Mutations in a nanobody against mitochondrial ribosomal protein S6

The target is mitochondrial ribosomal protein S6 from Polytomella.

Target sequence: MPLYELLCLVKPLAKPEVATLMKGVGQRVLSKGGFITEVQSYGEQQLAYDIRRPFERYPSAHIFKMEFAAPTDSVAPLINDFKINEKFLRWVILKRPTYKRTIEELMEEVKAQENEEAKATQSA

Starting nanobody, numbered sequentially: QVQLVESGGGLVQSGDSLRLSCTASGRISGFFSIGWYRQAPGKRRELVADIFIGNVLIYADSVKGRFTISRDNTKDTVYLQMNSLKPEDTAVYYCNAVHRRYGGEYWGKGTQVTVSS

Nothing here is measured in a laboratory; every structure and every effect is a computed prediction.

1. Following R100L in CDR3, the nanobody is predicted to bind far more weakly. R100 makes a main-chain hydrogen bond with target I36, whereas L100 only grazes target L30 and I36. Binder V98 gains target Q27, but binder F32 and R101 lose target K23 and F35, respectively. These losses seem to go uncompensated, and the starting design remains the running best.

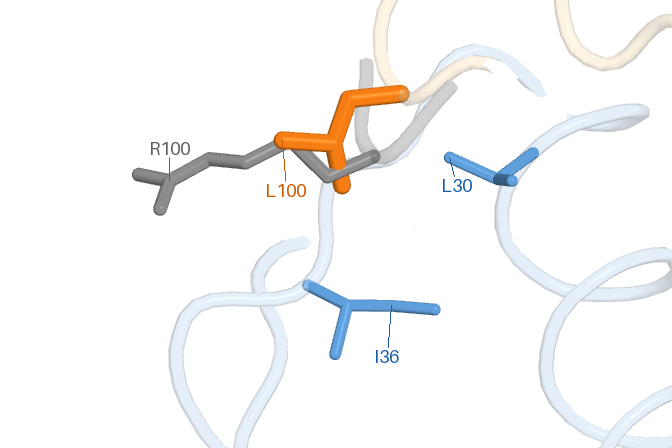
R100L beside target L30 and I36, with the old side chain in gray, the new one in orange and target residues in blue. Dashes in these pictures mark polar contacts in a single prediction; the text goes by what most predictions agree on, which may be fewer bonds.

2. Due to G54K and I58L in CDR2, the predicted interaction is severely undermined. Beforehand, G54 brushes target V39 and I58 rests on target K15 and A19. The mutant cannot be placed reliably, so the contacts offer no explanation, and neither mutation can be blamed alone.

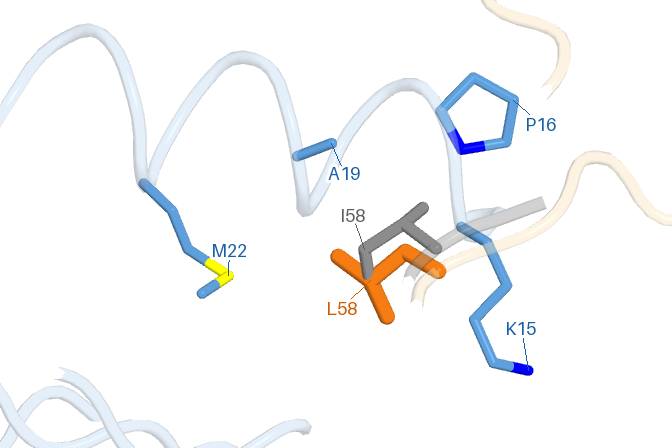
I58L with target K15, P16, A19 and M22.

3. For R100L with Y102H, the prediction is better binding. L100 again gives up the hydrogen bond to target I36. Y102 has no stable contact, while H102 lightly meets target L30 and S31. Binder F32 gains target L30 and binder I53 gains target I36, on top of the shifts seen in design 1. Only Y102H separates the two designs, so it accounts for the recovery, perhaps by letting neighbouring residues settle closer. This becomes the running best, with both mutations.

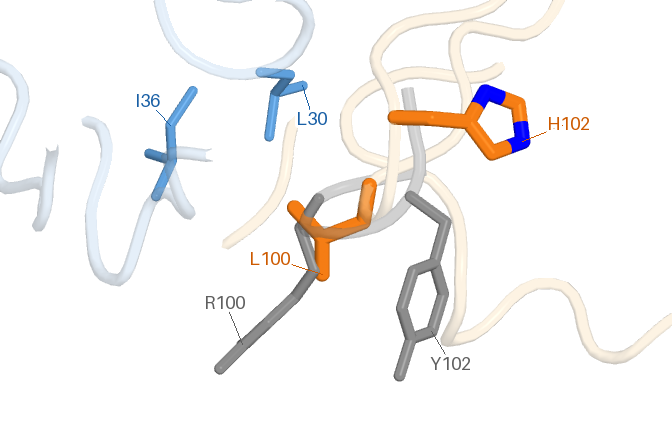
R100L and Y102H with target L30 and I36.

4. Following F52V, binding is expected to be much weaker. F52 lies against A19, M22 and K23 on the target helix, and the mutant has no dependable placement. Valine is probably too small to cover the surface that the ring spans.

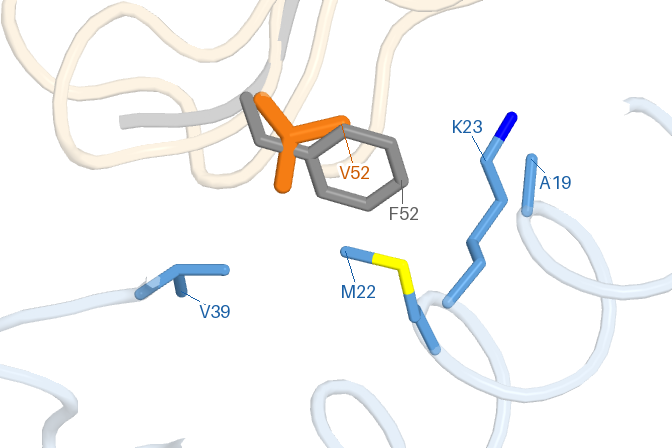
F52V, laid onto the earlier design's pose, with target A19, M22, K23 and V39.

5. Due to V56T, the modelled interaction is reinforced. V56 simply leans on target V39; T56 hydrogen-bonds to that residue's backbone and contacts target S41. Binder F52 also gains target V39, and binder I53 gains target T37. Threonine keeps valine's branched shape while adding a hydroxyl, which plausibly suits the exposed backbone of a strand. V56T joins the running best.

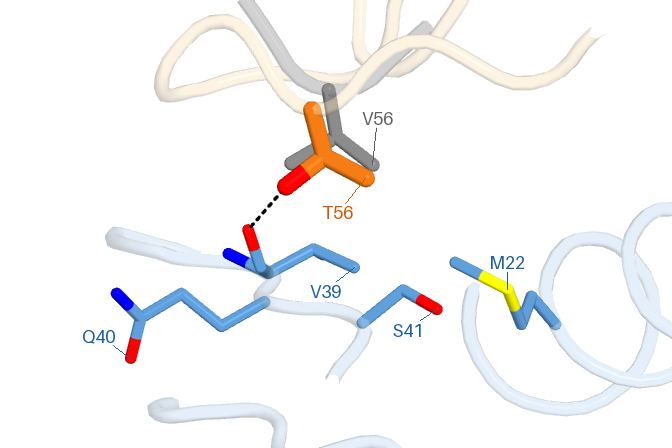
V56T with target M22, V39, Q40 and S41.

6. For I53V, the computed call is far worse. I53 covers the target strand from I36 to V39. V53 keeps target T37 and E38 and has a main-chain hydrogen bond with target V39, but no longer reaches target I36. Binder L100 picks up that residue, apparently without making up for the shorter side chain.

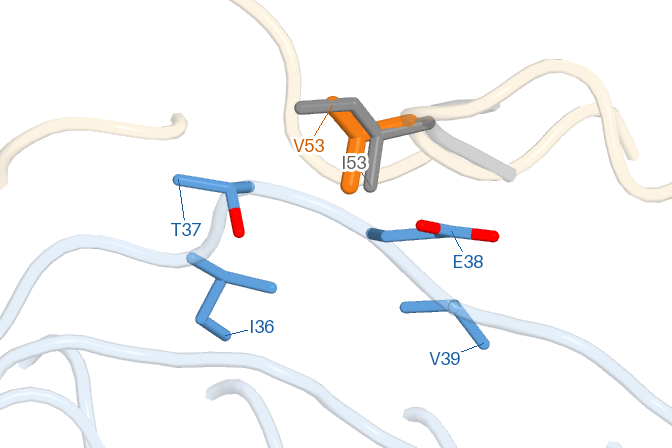
I53V with target I36, T37, E38 and V39.

7. Following H102L, the nanobody is predicted to bind far more weakly. The light contact of H102 with target L30 and S31 disappears, as does the backbone hydrogen bond from binder G103 to target Q27. Binder F32 trades target L30 for K23, and binder L100 gains target I36. Histidine may matter more for positioning CDR3 than for its own contacts.

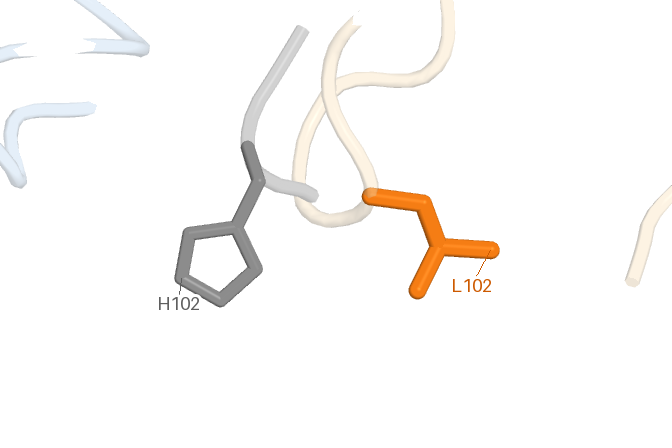
H102L, with the old binder laid onto the new pose and no target residue near enough to draw.

8. Due to G103V and E105H, the computed interaction is badly undermined. G103 hydrogen-bonds through its backbone to target Q27, whereas V103 sits against target L30 and S31. Position 105 shifts its faint contact from target Q27 to K23. Binder L100 gains a backbone bond to target I36, but binder I53 loses target I36 and T37, and binder F32 again trades target L30 for K23. The loop may need glycine's flexibility, though the two mutations are not separated.

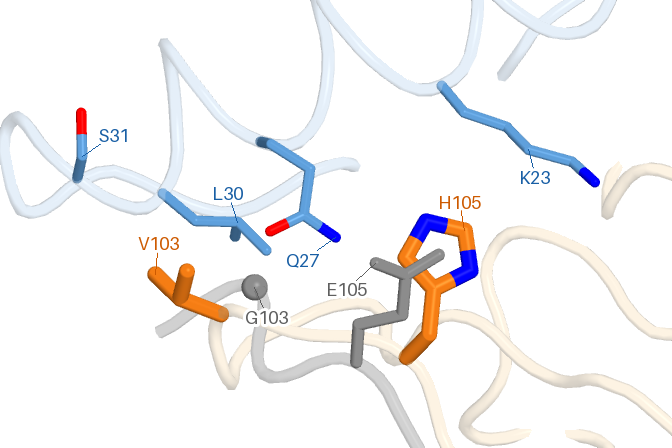
G103V and E105H with target K23, Q27, L30 and S31.

9. For I53F, the prediction is much poorer binding. Of the target stretch from I36 to V39 that I53 covers, F53 retains only T37. Since valine also fares badly, this site appears to depend on isoleucine's particular shape more than on hydrophobic bulk.

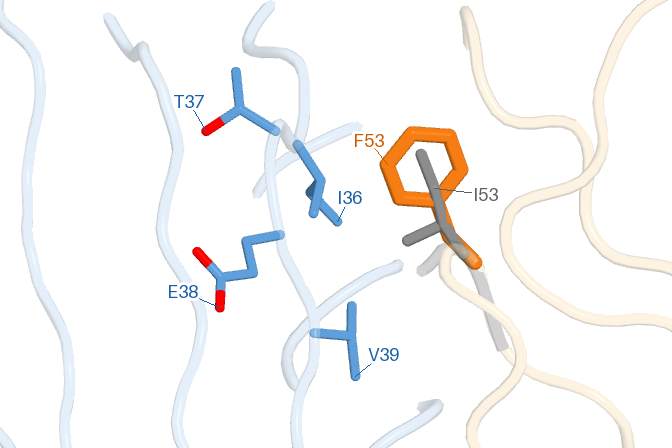
I53F with target I36, T37, E38 and V39.

10. Following V98H, binding is expected to be weaker. V98 rests on target Q27; H98 adds a hydrogen bond to it and reaches target K23. Other contacts also appear, including a bond from binder T56 to the backbone of target S41. However, binder F32 loses target V39 and M66, and binder I53 loses target I36. The new polar contacts seem not to repay the lost hydrophobic packing.

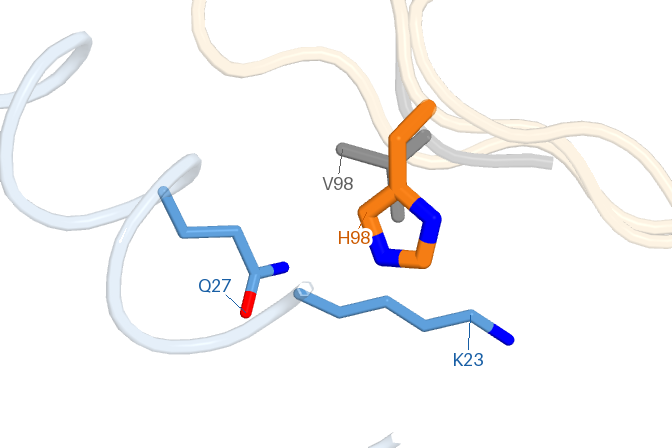
V98H with target K23 and Q27.

11. Due to I58P and E105Y, the modelled interaction is greatly undermined. In the running best, I58 lies against target K15 and E105 skims target Q27. No reliable bound arrangement emerges for the mutant. Proline could distort the backbone at the end of CDR2, but either mutation may be responsible.

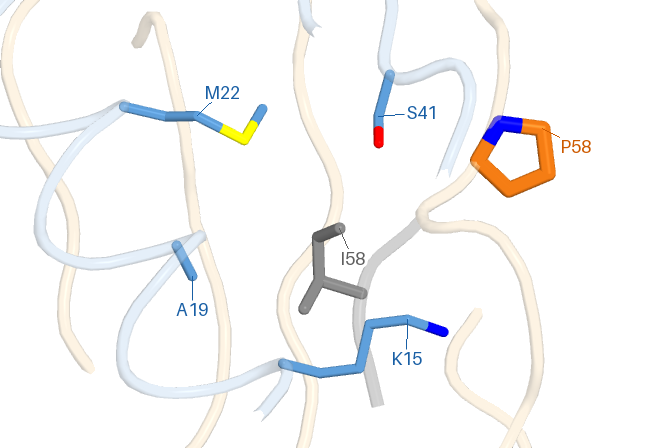
I58P, laid onto the earlier design's pose, with target K15, A19, M22 and S41.

12. For V98I, the computed call is better. I98 keeps valine's contact with target Q27 and extends to target K23, with no contacts changing elsewhere. Histidine reaches the same pair, so isoleucine's advantage is probably that it does so without disturbing binder F32 and I53. V98I is carried into the running best.

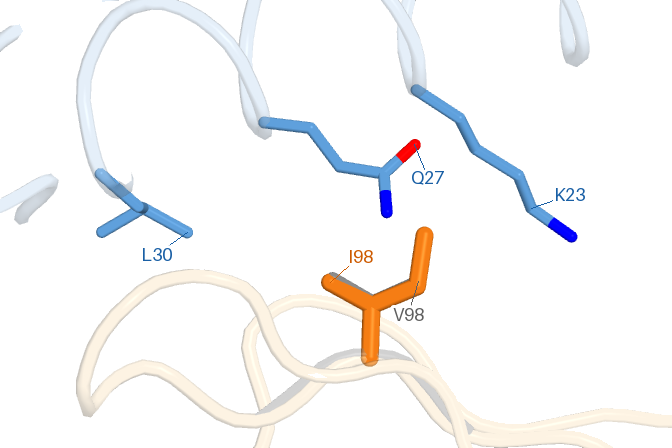
V98I with target K23, Q27 and L30.

13. Following F32L and H102Y, the nanobody is predicted to bind much more weakly. F32, in CDR1, bridges target G26 and L30 on the helix and I36, V39 and M66 on the strands; L32 keeps only target G26 and I36. Y102 loses histidine's light touch on target L30 and S31. Both mutations plausibly contribute, given the smaller hydrophobic footprint and the contrast between designs 1 and 3.

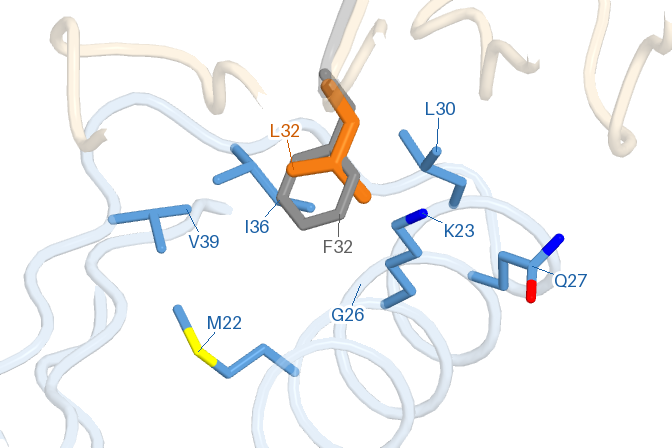
F32L with target M22, K23, G26, Q27, L30, I36 and V39.

14. With D50I, the predicted interaction is essentially undisturbed. D50 forms a salt bridge with target K23, whereas I50 packs against that lysine. Binder E105 now supplies the salt bridge and binder I58 gains target M22, which may offset the loss. The running best keeps D50.

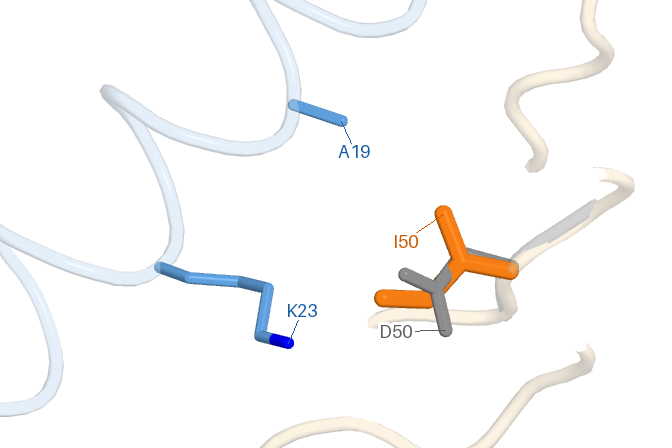
D50I with target A19 and K23.

15. For I58Y, the prediction is far worse binding. I58 contacts target K15 and A19; Y58 adds target V18 and M22 and a hydrogen bond to target S41. Meanwhile, binder I53 loses target T37 and E38 and its main-chain bond with target V39. The larger ring seems to win its contacts by displacing CDR2 from the strand.

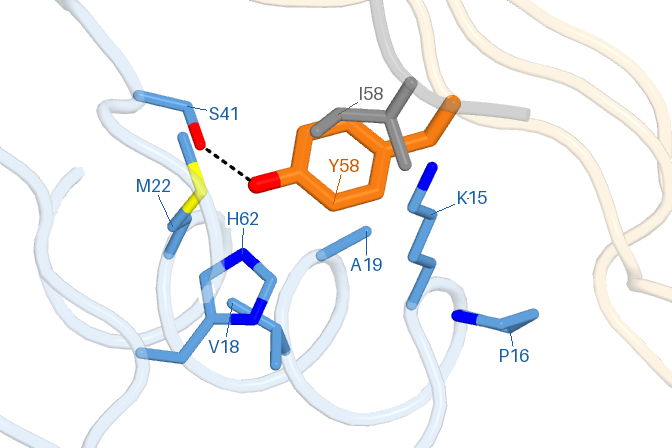
I58Y with target K15, P16, V18, A19, M22, S41 and H62.

The overall best is design 12, which carries V56T, V98I, R100L and Y102H. Its interface is modelled with confidence, and it is predicted to bind far better than the starting nanobody.

Final sequence: QVQLVESGGGLVQSGDSLRLSCTASGRISGFFSIGWYRQAPGKRRELVADIFIGNTLIYADSVKGRFTISRDNTKDTVYLQMNSLKPEDTAVYYCNAIHLRHGGEYWGKGTQVTVSS

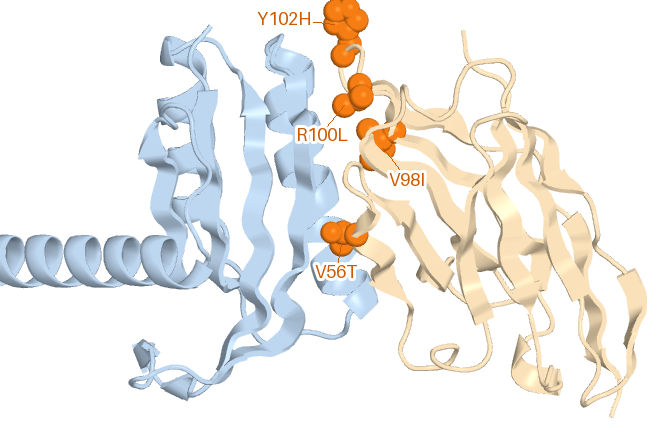
The whole final complex, with the target in pale blue, the binder in pale orange and side chains that differ from the start as orange spheres.

Against this target, the predictions favor closely fitted hydrophobic packing across the helix and its neighbouring strands. Aromatic rings at binder positions 32 and 52 appear to carry much of it, together with isoleucine at 53 along target I36 to V39. Threonine at binder position 56 offers the strand a hydroxyl, while isoleucines at 58 and 98 suit the helix. In CDR3, histidine is favored at 102 alongside L100, and G103 provides a backbone bond to target Q27. Target K23 pairs with binder D50, though that acid seems dispensable when binder E105 can take over.

The predictions disfavor shrinking binder F52, making binder I53 smaller or larger, and replacing binder H102. They also disfavor tyrosine at binder position 58 and histidine at 98, which add local contacts but loosen the modelled hold on the target's strands.